# Side-chain replacements in a nanobody against a PqqD family protein

A phenylalanine on a β-strand, with other aromatic and small polar residues around it, marks this site on an HPr-rel-A system PqqD family protein from the Bacteroidota/Chlorobiota group. The binder is a 121-residue nanobody. Every structure and binding verdict here is a prediction from a modelled interface, not a measurement.

The target sequence, possibly one domain of the protein: MPTLKIKTDIAISDTGFVFIPSTGDSFSVNPMGAELINLIKQGKQVDDIKKKILSSYTIDPATFEKDYYDFVRQLKQYNLLTEK

The starting nanobody: QWQLVESGGGLVQAGGSLRLSCTASGFIFSIYVFGWYRQTAGNEREWVAFIFDDGTAYYADSVEGRFTISRDNAKNTVYLQMNSLKPEDTAVYYCAARVASYRLLSRRLYWGQGTPVTVSS

In silico complex, binder last:
Amino acid sequence: MPTLKIKTDIAISDTGFVFIPSTGDSFSVNPMGAELINLIKQGKQVDDIKKKILSSYTIDPATFEKDYYDFVRQLKQYNLLTEK
Amino acid sequence: QWQLVESGGGLVQAGGSLRLSCTASGFIFSIYVFGWYRQTAGNEREWVAFIFDDGTAYYADSVEGRFTISRDNAKNTVYLQMNSLKPEDTAVYYCAARVASYRLLSRRLYWGQGTPVTVSS
């Protein structure tokens, strides 16, 4: 499984606002999205990230898989994320 | 009915100063984060400064040391103090707000209508 990596420093608030000082890009995430970003920053493997989220949140696994894919795709489209 | 209204733009000589204001209405100001952007004719909007809800501020390299962003939650207002202005700072300045997301990720910004700034040489 590839390991995801954040391409640049990002600033994140406790309320889920994210800012990228190097480009001026910004976005908002919900609490699950904020935890996803933090787990990626810690270098967790994709399978471990999914296990952690599914154990911590009441979400249908199929719904989570779709939302996770869309989340990763959006981060890649804005050059915020790479795979290794 | 979200509304952002910029003011304080105008004509100023190079080396001068202006203070821009952005007043937000319709929502609780203290939970939003704000930015200033600028745009010259024929170009994309360029990020200038950004301020988090806790007051932490970030600046584009081109304005760092000359511009200061601040917020006054009691007045629902964000400020941009622009010092040591140069002709290349001439632009329409836009306030923008980042709202909380109900989705995993949202890149949506809410924009004001802009306030023009002209810096003459």

Numbering runs sequentially along each chain and follows no antibody scheme. Each variant makes one replacement in the working design, meaning the best nanobody so far, and is compared with it.

## 1. Y to F at position 58

The predicted annotation for Y to F at position 58 is affinity-reducing. This CDR2 replacement keeps the ring and removes its hydroxyl. Neither nanobody is placed reliably on the target, so contacts cannot explain the drop, and Y58 stays.

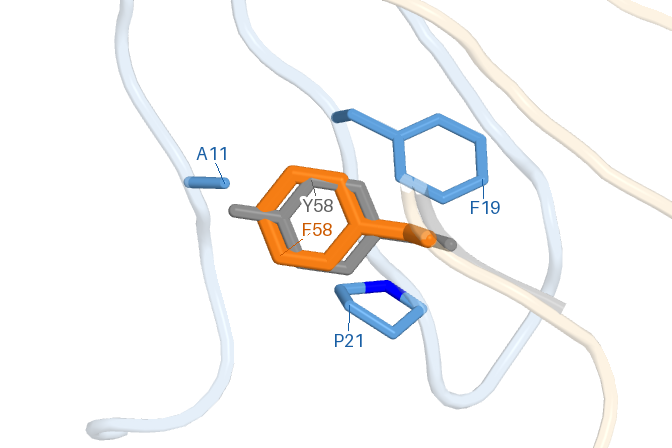
Y to F at position 58, with the old side chain gray, the new one orange, and target A11, F19 and P21 blue. Here and below, any dashes link polar atoms that lie close in one sampled model; the text counts only contacts that most of the models share.

## 2. L to V at position 104

Looking at L to V at position 104, the computed binding verdict is unfavorable. Valine keeps this CDR3 position hydrophobic but shortens its reach. That may matter, though the binding geometry is uncertain both before and after.

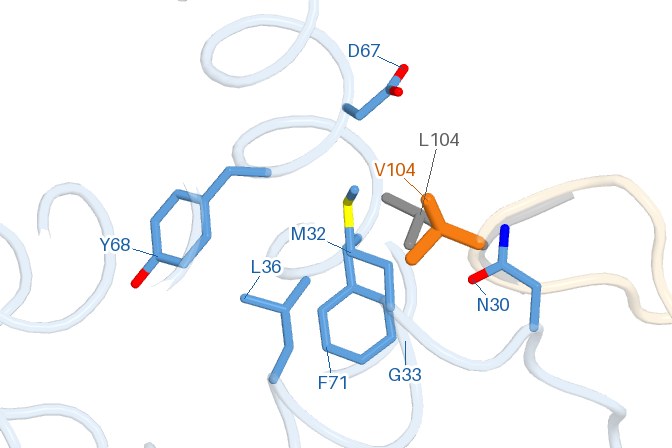
L to V at position 104, with target residues including M32, L36, D67 and F71.

## 3. R to Y at position 103

The variant with R to Y at position 103 is predicted to preserve affinity. A positive charge in CDR3 gives way to an aromatic ring, with no dependable pose for either version. The start remains the working design.

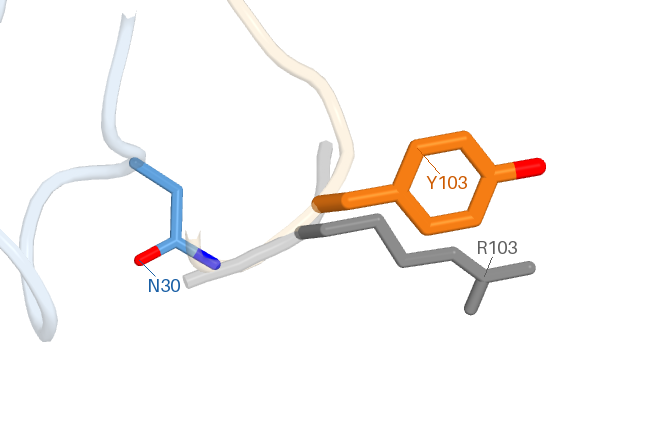
R to Y at position 103, with target N30.

## 4. L to Q at position 104

For L to Q at position 104, the modelled effect is weaker binding. Glutamine puts a polar amide where CDR3 had a hydrocarbon. Lost hydrophobicity is a plausible cause, but there is no trustworthy pose to check it against.

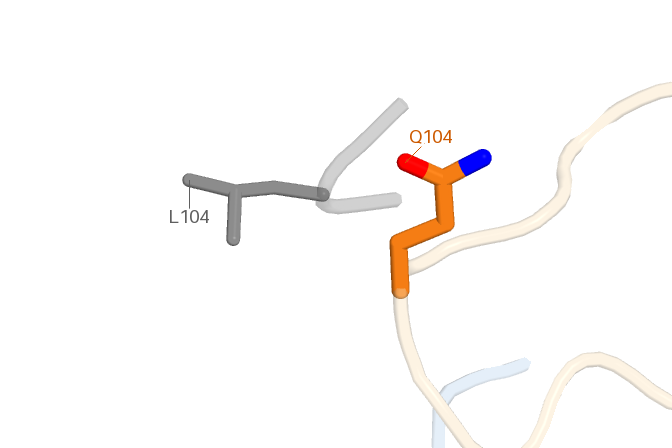
L to Q at position 104, with the old binder laid onto the new pose and no target residue close enough to draw.

## 5. L to N at position 104

With L to N at position 104, the predicted verdict is unfavorable. Asparagine is roughly leucine's size, but polar. The poses remain uncertain, yet valine, glutamine and asparagine together suggest that this position needs both reach and hydrophobicity. L104 stays.

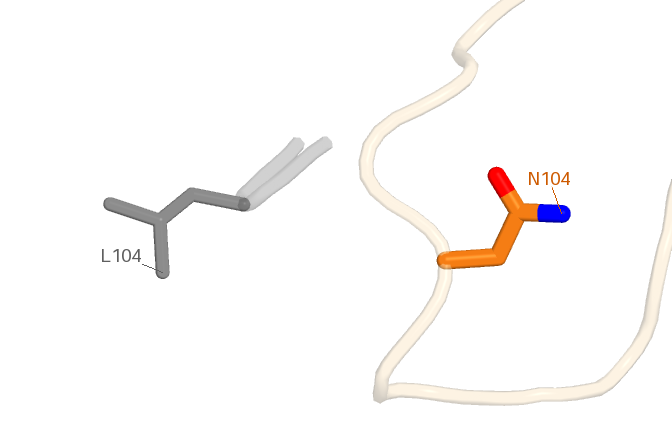
L to N at position 104, with the old binder overlaid on the new pose and no target residue within drawing range.

## 6. A to P at position 100

The variant with A to P at position 100 is predicted to enhance affinity. The previously ill-defined complex now has a credible pose, with P100 in CDR3 resting against target F17. Proline restricts the backbone and offers a nonpolar ring to the aromatic surface, so it may both shape the loop and add packing. P100 enters the working design.

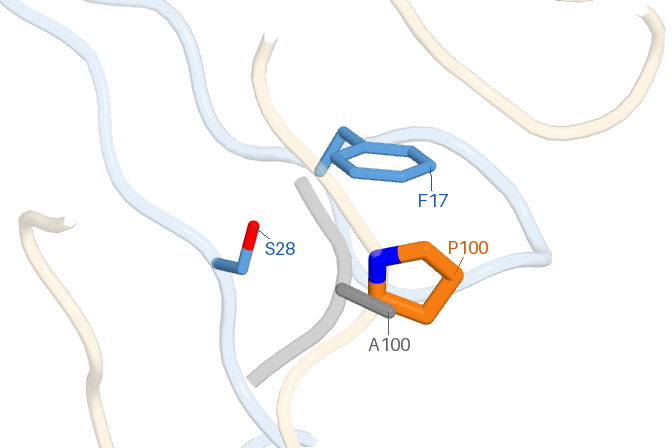
A to P at position 100, with target F17 and S28.

## 7. Y to F at position 58

The computed annotation for Y to F at position 58, now alongside P100, is affinity-neutral. Tyrosine lies against target A11, F19 and P21. Phenylalanine keeps A11 and F19 but loses P21, while binder D53 gains packing against target T15.

The hydroxyl looks dispensable here, although the same replacement hurt the starting design, so a verdict can depend on its background. The working design keeps Y58.

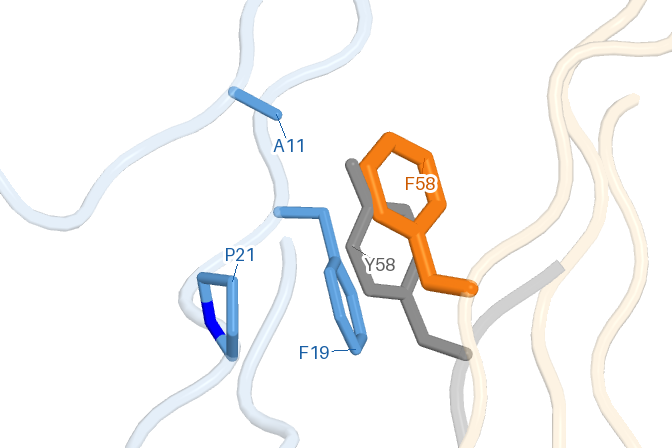
Y to F at position 58, with target A11, F19 and P21.

## 8. F to I at position 52

Looking at F to I at position 52, the modelled verdict is unfavorable. F52 in CDR2 spreads across target A11, I12, S13, F17 and F19, whereas isoleucine reaches only F17.

Elsewhere, binder D53 loses its hydrogen bond to target T15, and binder Y58 and P100 come away from target P21 and F17, respectively. Binder F50 picks up target F17, apparently too little compensation. The broad ring probably helps seat its neighbors too, and it stays.

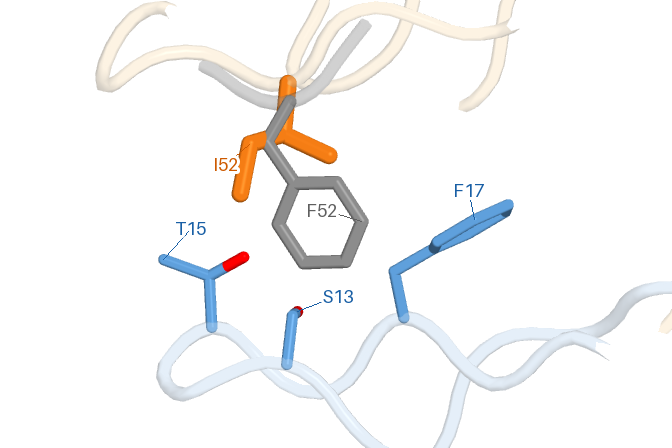
F to I at position 52, with the old binder laid onto the new pose and target S13, T15 and F17 drawn.

## 9. Y to K at position 58

The variant with Y to K at position 58 is predicted to lower affinity sharply. Tyrosine covers target A11, F19 and P21, but with lysine the nanobody no longer has a reliable placement. A flexible, charged side chain is presumably a poor partner for this nonpolar patch.

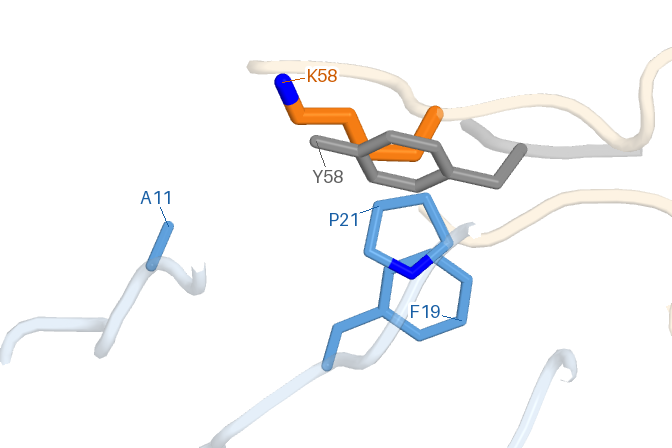
Y to K at position 58, with target A11, F19 and P21.

## 10. R to V at position 98

The predicted annotation for R to V at position 98 is affinity-reducing. R98 in CDR3 lies along target F17, S26 and F27 and hydrogen-bonds to both the backbone and side chain of S26. Valine keeps the phenylalanines but loses S26 entirely. Either the shorter reach or the missing hydrogen bonds could be responsible, and this variant cannot separate them.

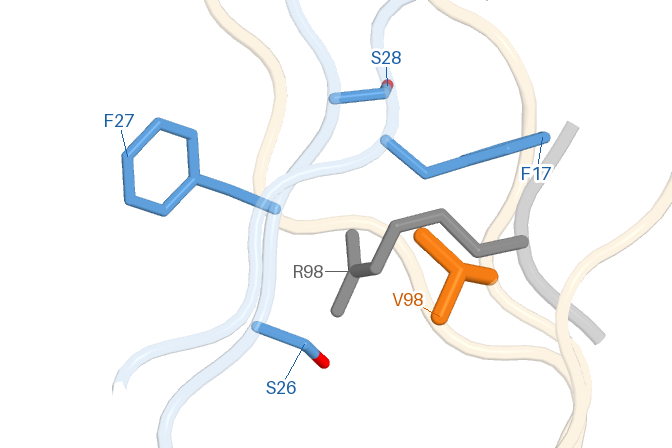
R to V at position 98, with target F17, S26, F27 and S28.

## 11. F to V at position 52

For F to V at position 52, the computed verdict is unfavorable. Of the target strand surface under the ring, valine retains only F17. Binder F50 again gains target F17, but binder P100 loses it, and binder Y58 leaves target A11 and P21. As with isoleucine, hydrophobicity alone seems insufficient without a wide, flat side chain.

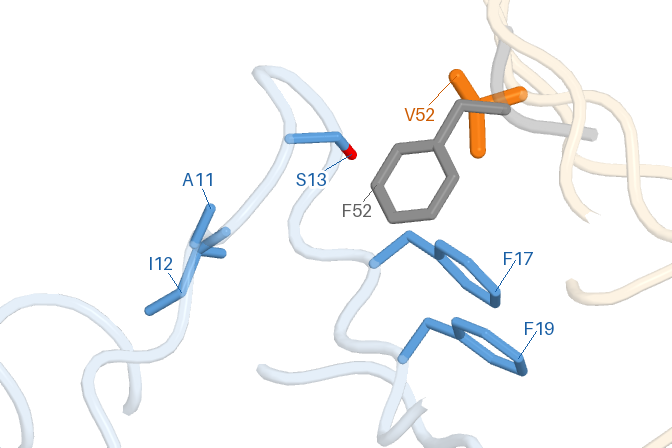
F to V at position 52, with target A11, I12, S13, F17 and F19.

## 12. S to D at position 101

The variant with S to D at position 101 is modelled as affinity-lowering. S101 in CDR3 fits against target S28 and V29, while aspartate only grazes S28 and N30. A larger, charged group probably fits this close approach poorly and is costly to strip of water. S101 stays.

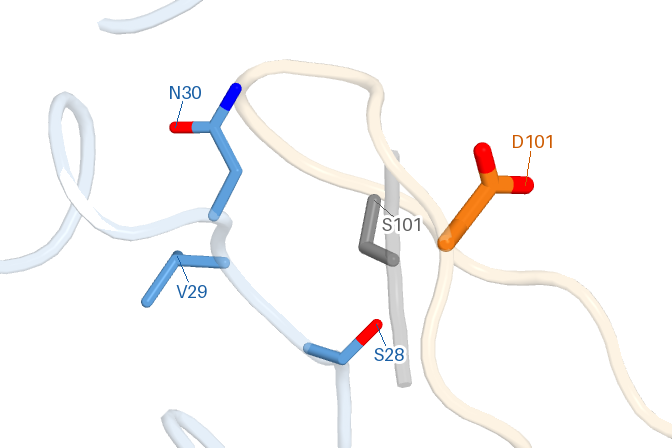
S to D at position 101, with target S28, V29 and N30.

## 13. Y to V at position 58

For Y to V at position 58, the expected effect is reduced affinity. Valine holds on to target F19 but misses A11 and P21. New packing of binder D53 and R98 against target T15 and S28, respectively, does not appear to make up for that. With P100 present, a ring fares best here, a small hydrophobe worse and lysine far worse.

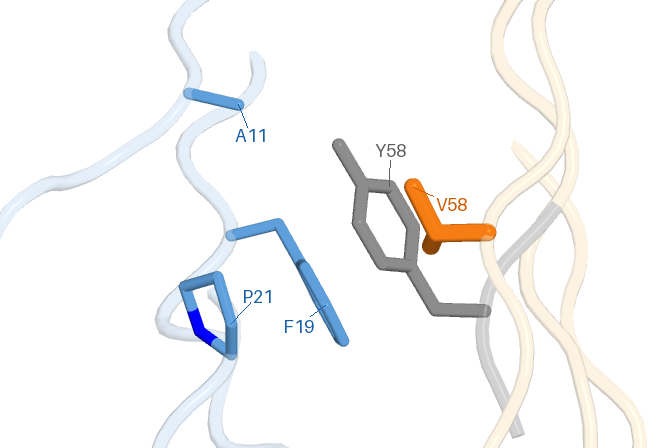
Y to V at position 58, with target A11, F19 and P21.

## 14. V to A at position 99

Looking at V to A at position 99, the predicted verdict is favorable. This CDR3 residue hydrogen-bonds to target S28 through its backbone in both versions, so its own contacts do not explain the gain. Binder D53 newly meets target F17, which hints that trimming the branched side chain lets the loops settle differently. A99 joins P100 in the working design.

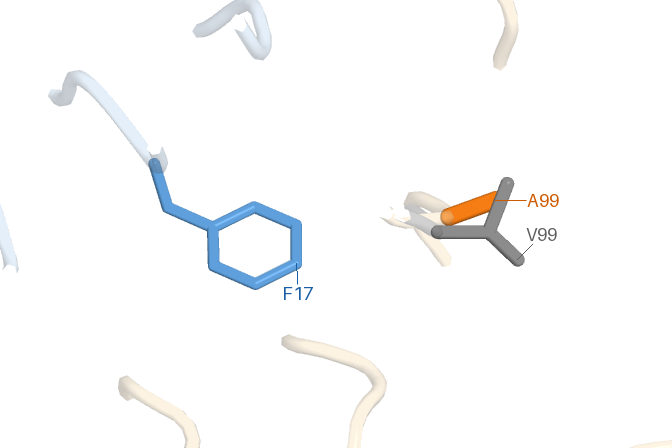
V to A at position 99, with target F17.

## 15. R to L at position 98

The variant with R to L at position 98 is computed to preserve affinity. Leucine loses arginine's hydrogen bonds to target S26 but still packs against F17, S26 and F27. Meanwhile binder R107 gains a hydrogen bond to the target S26 backbone, and binder framework residue W47 reaches target P21.

Set beside valine, this suggests that reach matters more than charge, though the new contacts may also compensate. The working design keeps R98.

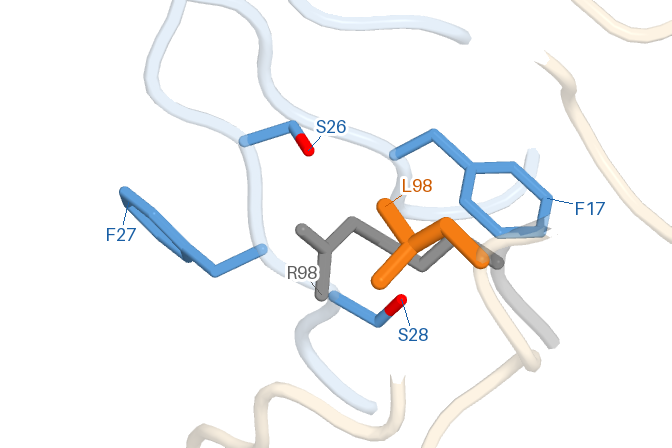
R to L at position 98, with target F17, S26, F27 and S28.

## 16. V to A at position 33

The modelled annotation for V to A at position 33 is affinity-enhancing. Both side chains touch target F17 from CDR1, and binder Y58 actually loses target P21, so the contacts offer no direct explanation. Alanine may simply accommodate the target's ring with less crowding. A33 is carried forward.

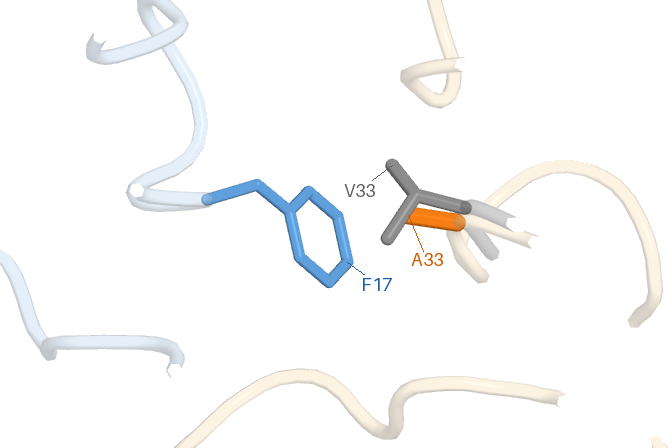
V to A at position 33, with target F17.

## 17. R to N at position 103

With R to N at position 103, the predicted verdict is neutral. Both residues use their backbone to hydrogen-bond with target N30, including its main chain. An interaction that needs no particular side chain would fit the earlier tolerance of tyrosine too. R103 stays.

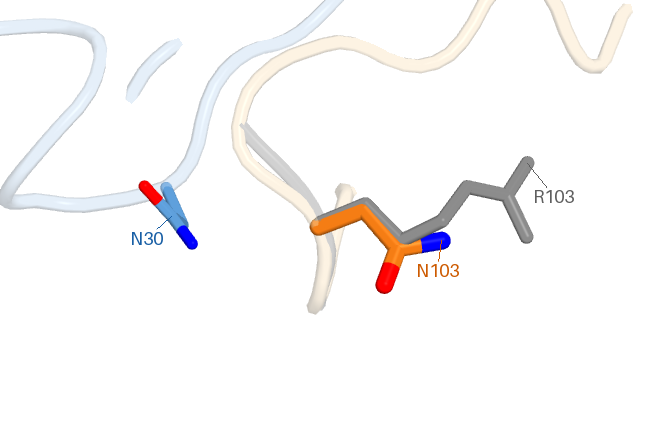
R to N at position 103, with target N30.

## The resulting design

The best design overall combines V to A at position 33, V to A at position 99 and A to P at position 100. Its predicted binding is far better than the start's, although confidence in the modelled interface is only moderate.

Its sequence: QWQLVESGGGLVQAGGSLRLSCTASGFIFSIYAFGWYRQTAGNEREWVAFIFDDGTAYYADSVEGRFTISRDNAKNTVYLQMNSLKPEDTAVYYCAARAPSYRLLSRRLYWGQGTPVTVSS

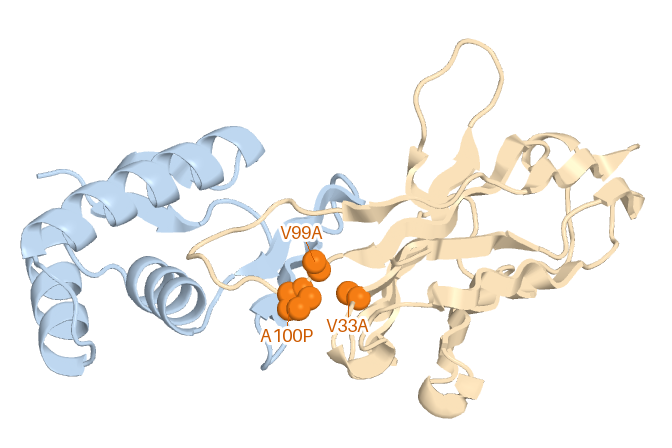
The whole final complex, with the target pale blue, the binder pale orange, and side chains that differ from the start as orange spheres.

## What this target wants from a binder

The predictions favor nonpolar cover over target F17 and F19. On the binder, that means a broad ring at 52, tyrosine or phenylalanine at 58, proline at 100, and alanine over valine at 33 and 99. Position 98 appears to need enough length to reach target S26, which arginine and leucine both supply.

Binder residues 99, 101 to 104 and 106 make backbone hydrogen bonds to target S28 or N30. Along this stretch, serine is favored over aspartate at 101, while 103 tolerates quite different side chains. In the final model, binder L104 sits against target M32, L36, D67 and F71, consistent with the early preference for leucine. Binder L105 and R107 also contact the helical surface, though no variant tests them.

The predictions argue against β-branched replacements at binder positions 52, 58 and 98, shorter or polar residues at 104, aspartate at 101 and, most strongly, lysine at 58.